# Designing a minibinder against a Microbacterium DUF1963 protein

The target is a DUF1963 domain-containing protein from Microbacterium.

Target sequence: MSPNPVYAIPWTVARDGPHPVLRNSSDEPLAYVRTVLANPAAGPPVGEPWGLVLPGDEIDLCLCDLDADNVTVNVAWQPLGTDAELVWQFVP

Starting binder: GPTLIIDSNGRVEIKRSGATPKQRELFDKFVDVFVIIHSPEGRKAFEKIIKELKDNGVEVIFLNN

The predicted pose of the binder on its target:
């Protein structure tokens, strides 16, 4: 009836001082991980590849030169061994 | 077939299996637009890219969670 349910979010977001930190809180490796930060006042979106992110690994999003009240974070990944690209957008 | 799934919680799934080169191009463009969707320019571009995807045979599904 309904299409496949949208996946569970594997990321936990925390603040480590001035930066949000994304942790892979799932028990599965995530491949082709990349983040893209959008802040209209800071110019074009800023992307960063992270590659393979293992369970428990963290990635640190530097917002040092951005207006934190106006930043959107996009994280894209593929669960290891799959052909699906997943994207999650959030406001830190 | 090629499918774009979007929910109300900011989650996106892109299924590229069977996609033509044009459809793959549109998927890449969608991701760039989705990054800026919260701006006025991005919202307008989002509506346009959704229409382009549908016009090119991509199944677009909006879910409520």

All structures and binding effects below are computed, and none has been measured.

## The binder's helix and second strand

Step 1 changes Phe34 to Trp in the binder's helix, and predicted binding stays level. Both residues lie against target Gln89 and hydrogen-bond to it through their backbone. The larger ring also reaches target Asn74, but binder Gly10 loses its backbone bond to Gln89, so the effects may cancel. The starting design remains the incumbent, the best design so far.

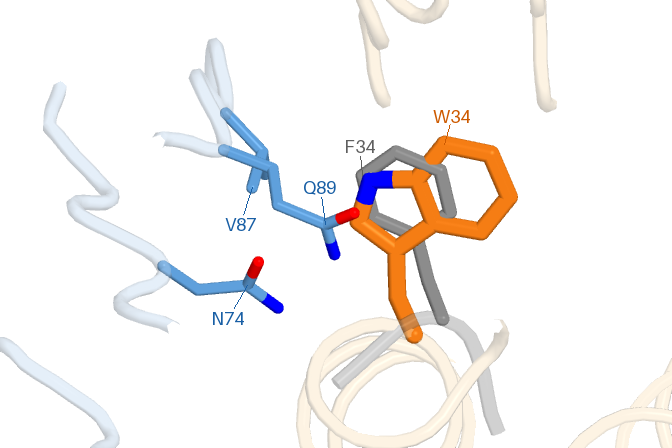
Phe34 to Trp near target Asn74 and Gln89, with the old side chain gray, the new one orange and target residues blue. The close-ups each come from a single predicted structure, whose polar contacts are dashed; the text counts only contacts that most of the models share.

Step 2 takes Val12 to Arg in the binder's second strand, which computationally binds less well than the incumbent. Valine pairs backbone to backbone with target Val87 and rests against it. The variant has no reliable pose, but a long, charged side chain plausibly suits this nonpolar spot poorly. Val12 stays.

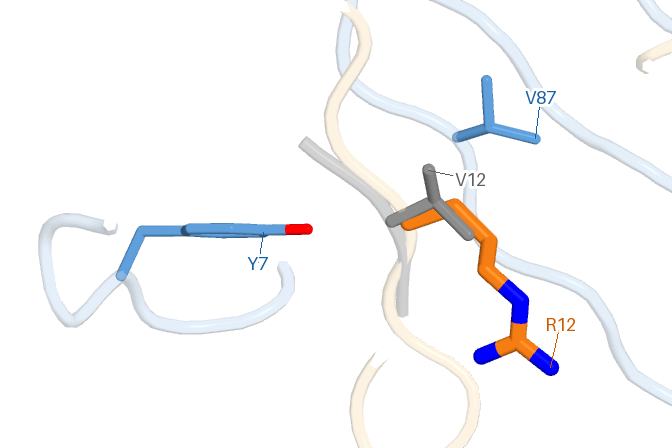
Val12 to Arg, with target Tyr7 and Val87.

With Lys15 to Glu and Leu63 to Ile in step 3, predicted binding comes out about equal to the incumbent's. Lys15, on the second strand, has no steady target contact, while glutamate sits near the like-charged target Asp83. Binder loop position 63 trades target Pro3 and Val6 for Pro5. Neither change is kept.

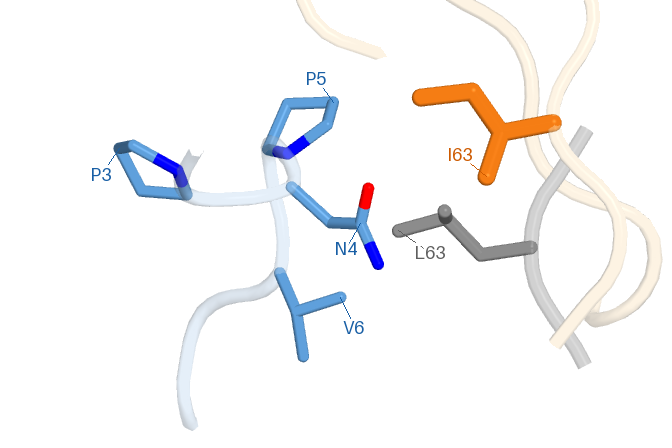
Leu63 to Ile beside target Pro3, Pro5 and Val6.

Step 4 tries Ile36 to Val in the helix, and binding is predicted to be equivalent. Isoleucine leans on target Pro45, whereas the shorter valine only grazes it, suggesting that this contact contributes little. The incumbent stands.

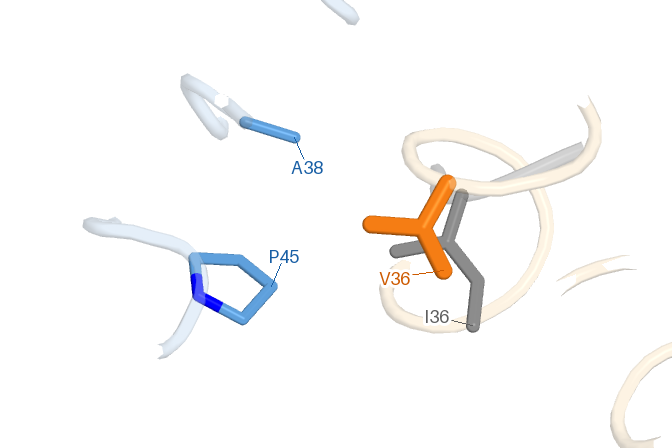
Ile36 to Val near target Ala38 and Pro45.

Given Arg11 to Lys on the second strand in step 5, modelled binding holds steady. Both side chains hydrogen-bond to the backbone of target Tyr7 and lie along Tyr7 and Ile9, with lysine also touching Val6. One long, positive residue seems to stand in for the other, and Arg11 stays.

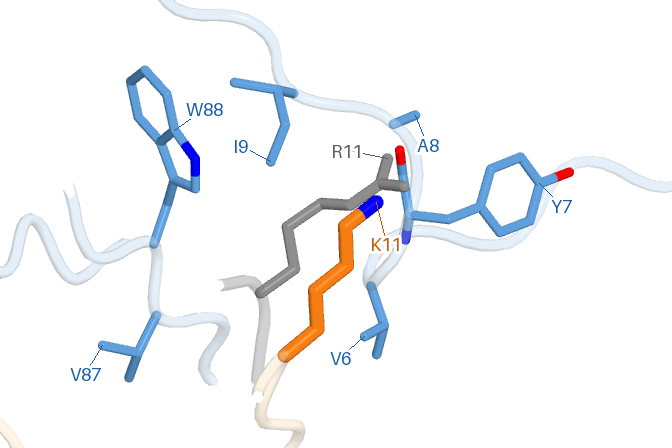
Arg11 to Lys, with target Val6, Tyr7 and Ile9.

Step 6 combines Lys15 to Gln with Ile61 to Met, and the variant is computed to bind comparably to the incumbent. Glutamine gives position 15 a contact with target Ala84. On the binder's third strand, methionine touches target Pro3 just as isoleucine does. These modest differences are not carried forward.

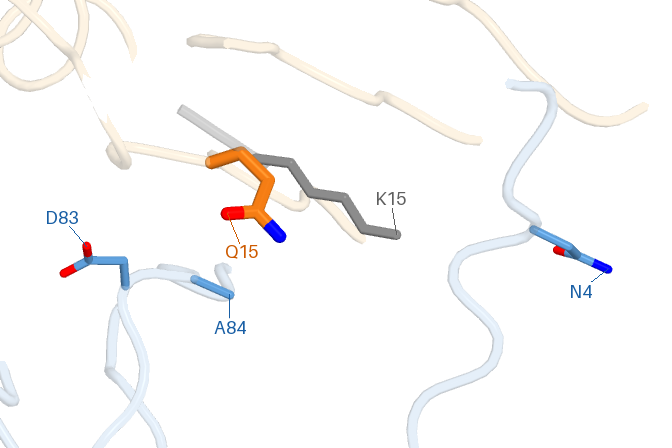
Lys15 to Gln near target Asp83 and Ala84.

With Asp7 to Glu and Ile14 to Val in step 7, expected binding is weaker than the incumbent's. Asp7, on the binder's first strand, only brushes target Val6, while Ile14, on the second, pairs with the backbone of target Glu85. No dependable pose emerges, and either change could be responsible. Both are dropped.

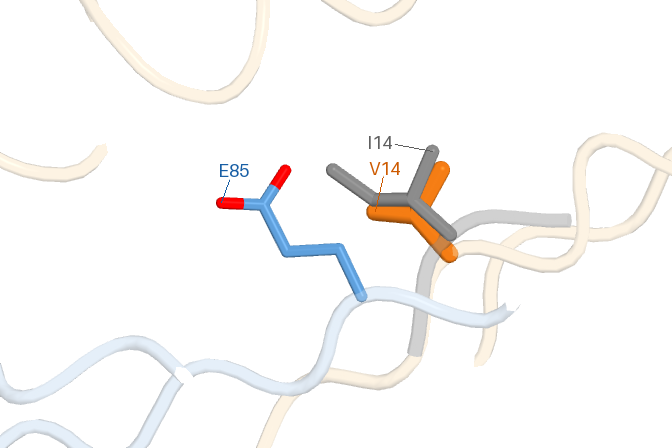
Ile14 to Val beside target Glu85.

Step 8 tests Ile36 to Leu, and the prediction is again equivalent binding. Leucine keeps the contact with target Pro45. Since isoleucine, valine and leucine fare alike, this helix position appears indifferent to the exact aliphatic shape. Ile36 stays.

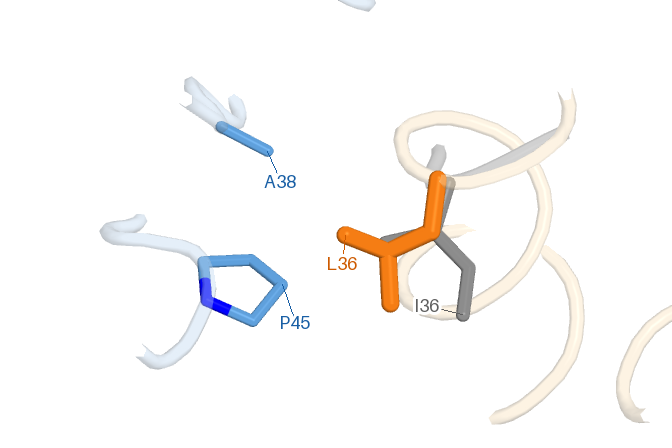
Ile36 to Leu, with target Ala38 and Pro45.

In step 9, Arg11 to Phe, predicted binding rises. Arginine's hydrogen bond to target Tyr7 goes, as does the one from binder Val12. The ring keeps the contact with target Ile9 and adds Trp77 and Leu86. An uncharged side chain probably suits these hydrophobic neighbours better than arginine or lysine does. This variant becomes the incumbent.

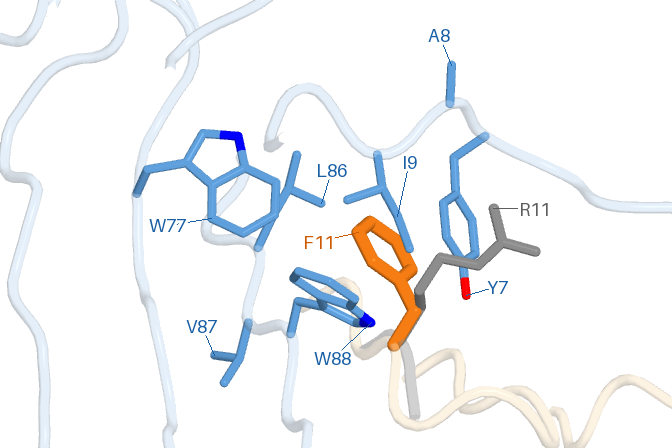
Arg11 to Phe among target Tyr7, Ile9, Trp77 and Leu86.

## The contacts along target Glu85 to Gln89

Step 10 pairs His38 to Glu with Asn65 to Thr, and computed binding falls far below the incumbent's. His38, in the loop after the binder's helix, rests on target Thr72 and hydrogen-bonds to Gln89. Asn65, the binder's last residue, has no steady contact. That makes the histidine the likelier loss, though the changes are not separated and the variant has no trustworthy pose. Neither is kept.

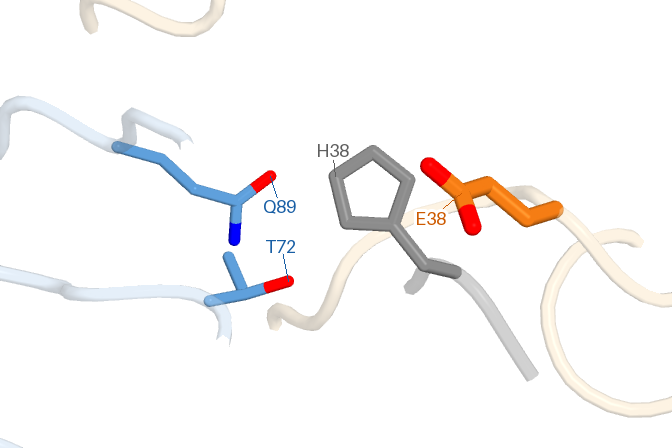
His38 to Glu near target Thr72 and Gln89, with the variant laid onto the earlier design's pose.

With Val12 to Leu and Leu63 to Ile in step 11, predicted binding comes out much weaker. In the incumbent, Val12 pairs with target Val87 and Leu63 merely skims target Val6. The variant cannot be placed with confidence. Ile63 was tolerated in step 3, on a different background, so suspicion falls on Leu12, which lacks valine's strand-favoring beta branch. The pair is discarded.

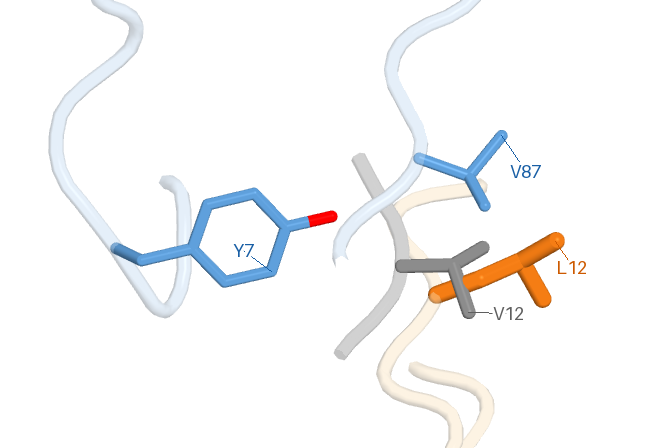
Val12 to Leu, with target Tyr7 and Val87.

Step 12 revisits Phe34 to Trp, now alongside Phe11, and binding is predicted to be worse. Phe34 here touches target Val87 as well as Gln89, while the tryptophan variant finds no convincing pose. The contacts don't explain why a change that was neutral in step 1 now costs something. The incumbent holds.

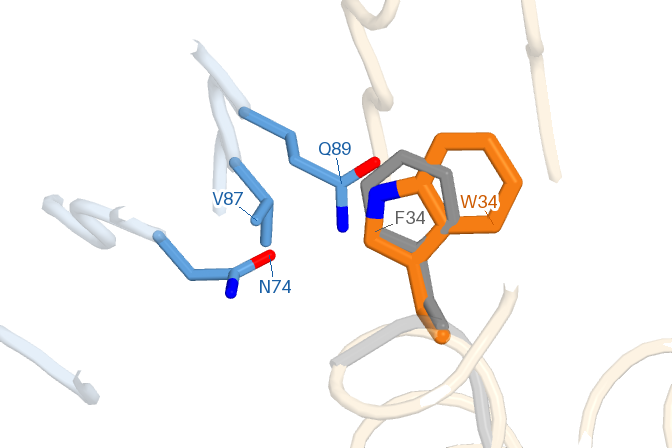
Phe34 to Trp near target Asn74, Val87 and Gln89.

Given Glu13 to Leu on the second strand in step 13, modelled binding drops. Glutamate lies against target Leu86, so leucine might seem a natural partner, yet the variant's placement is uncertain and offers no explanation. Glu13 stays.

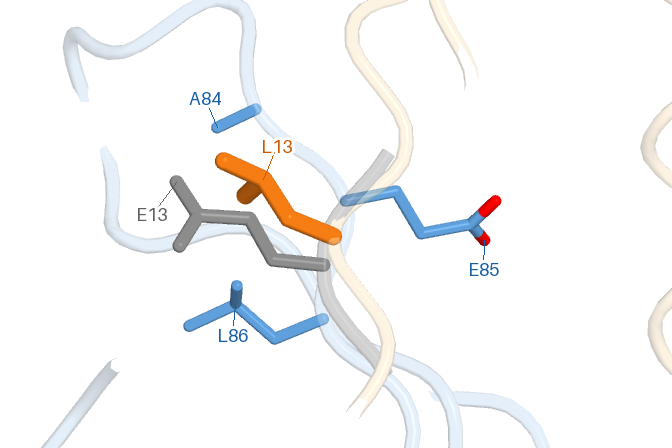
Glu13 to Leu beside target Ala84, Glu85 and Leu86.

Step 14 combines Val12 to Leu with Arg16 to Asp, and computationally it compares unfavorably with the incumbent. Arg16, in the loop after the second strand, forms a salt bridge with target Glu85, which aspartate would be expected to repel. Leu12 may again disturb the pairing with target Val87. Without a reliable pose or separate tests, the blame cannot be divided. Both are dropped.

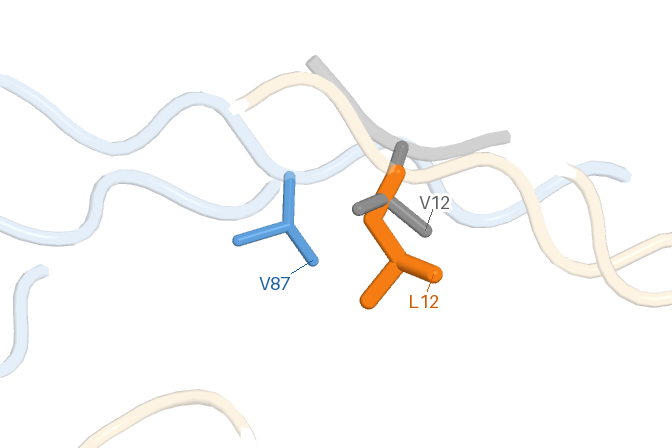
Val12 to Leu next to target Val87.

With Phe34 to Ser in step 15, predicted binding comes out weaker than the incumbent's. Serine is probably too small to replace the ring's packing on target Val87 and Gln89, though no clear pose confirms this. Size alone is no guide, since tryptophan also loses on this background. Phe34 remains.

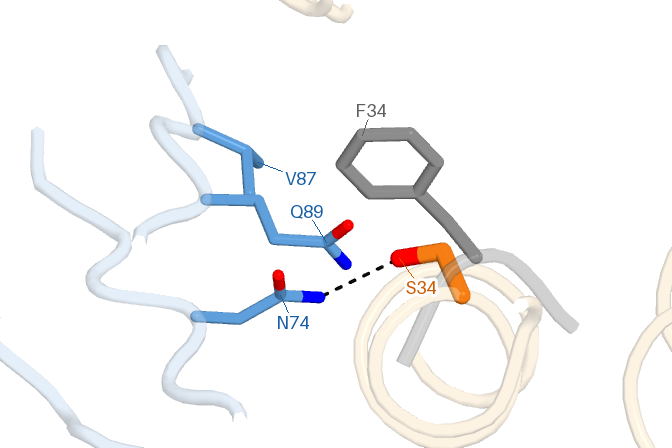
Phe34 to Ser, with target Asn74, Val87 and Gln89.

Step 16 tries Arg16 to Lys together with Phe34 to Trp, and binding is predicted to be far better. Lysine keeps the salt bridge to target Glu85, packs against that residue and adds a backbone bond to target Asp83, despite sitting near the positive target Arg34. Binder Trp34 holds target Gln89 but gives up Val87.

The rest of the interface shifts too. Binder Val12 and Ile14 settle against target Val87 and Glu85, and binder Asp28 forms a salt bridge with target Arg34. Binder Gly10 loses its bond to target Gln89, and Phe11 leaves target Trp77 and Leu86. Trp34 alone lost in step 12, so Lys16 matters here, but whether it would work without Trp34 is untested. Both changes enter the new incumbent.

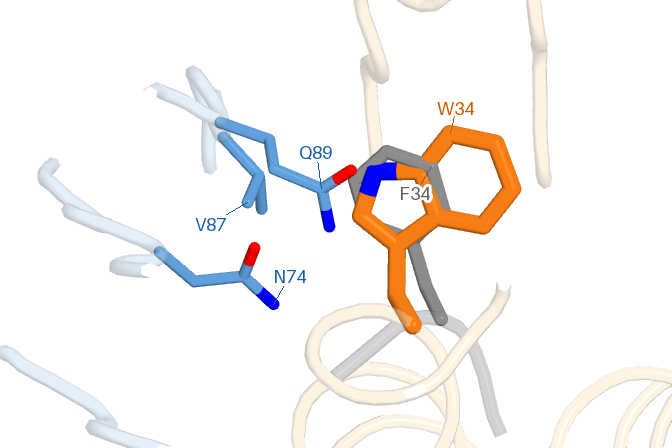
Phe34 to Trp beside target Asn74, Val87 and Gln89.

## The target's N-terminal loop and Arg34

In step 17, Asn65 to Gln, expected binding drops. The binder's terminal asparagine only skims target Pro3 through Val6, while the longer glutamine hydrogen-bonds to target Asn4. The added bond does not account for the loss, and Asn65 is retained.

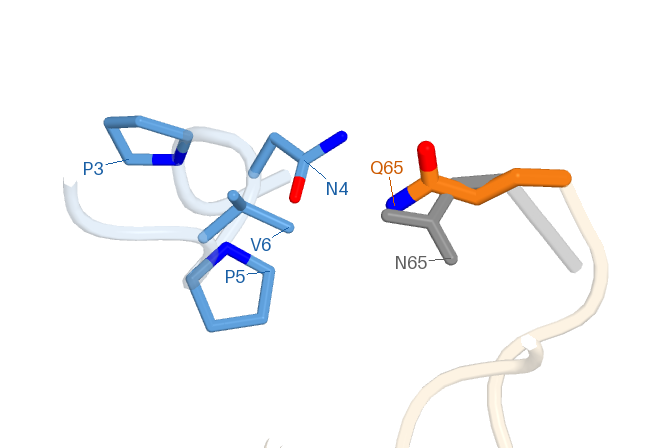
Asn65 to Gln along target Pro3, Asn4, Pro5 and Val6.

Step 18 takes Asp28 to Ser in the helix, which is computed to bind less well than the incumbent. Aspartate's salt bridge to target Arg34 disappears, and serine makes no steady contact. Binder Val31 and Val35 also lose their holds on target Asn74 and Ala38, although Gly10 and Phe11 regain earlier contacts. The bridge seems to be worth more than relief from the nearby negative charge of target Glu85. Asp28 stays.

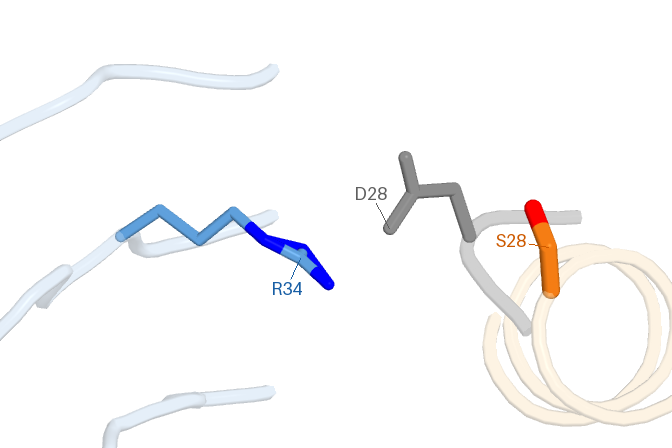
Asp28 to Ser opposite target Arg34.

With Phe11 to Gln in step 19, predicted binding comes out stronger. In the incumbent, the ring sits among target Pro5, Tyr7, Ile9 and Trp88. Glutamine keeps Tyr7 and Ile9 and restores the hydrogen bond to the Tyr7 backbone. Binder Asn9 gains contact with target Met1, and both Asn9 and Asn65 now bond to target Ser2. Glutamine may offer the bond that arginine and lysine made, without their charge. The change is kept.

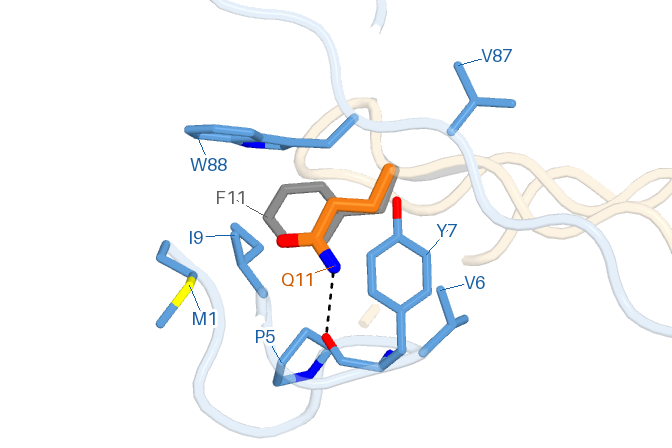
Phe11 to Gln, with target Pro5, Tyr7, Ile9 and Trp88.

## What this target wants from a binder

The best design overall carries Arg11 to Gln, Arg16 to Lys and Phe34 to Trp. It is predicted to bind far better than the start, and its interface is modelled with confidence.

Final binder: GPTLIIDSNGQVEIKKSGATPKQRELFDKFVDVWVIIHSPEGRKAFEKIIKELKDNGVEVIFLNN

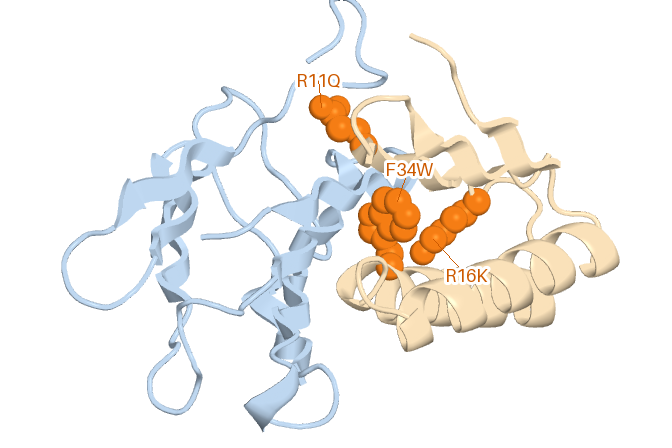
The whole final complex, with the target pale blue, the binder pale orange and the side chains that differ from the start as orange spheres.

The predictions favor a binder strand that pairs with the target's backbone, with binder Val12, Ile14 and Lys16 facing target Val87, Glu85 and Asp83. Compact valine is preferred at position 12 and glutamate over leucine at 13. Position 11 does best uncharged, in this final setting as a glutamine that bonds to target Tyr7. Complementary charges flank the pairing, with binder Lys16 meeting target Glu85 and binder Asp28 meeting target Arg34.

On the helix side, the models favor an aromatic residue at binder position 34 against target Gln89, with tryptophan paying off only in the company of Lys16. Binder His38 also bonds to Gln89, and Val35, never varied, packs broadly around target Val36, Pro45 and Asn74. Binder Asn9 and Asn65 hold the target's N-terminus. Positions 15, 36, 61 and 63 look more forgiving, at least in the starting design.

The predictions argue against arginine at binder position 12, serine at 28 or 34, and glutamine at 65. Leucine at 12 and acidic residues at 16 or 38 also look risky, although they were tried only alongside other changes.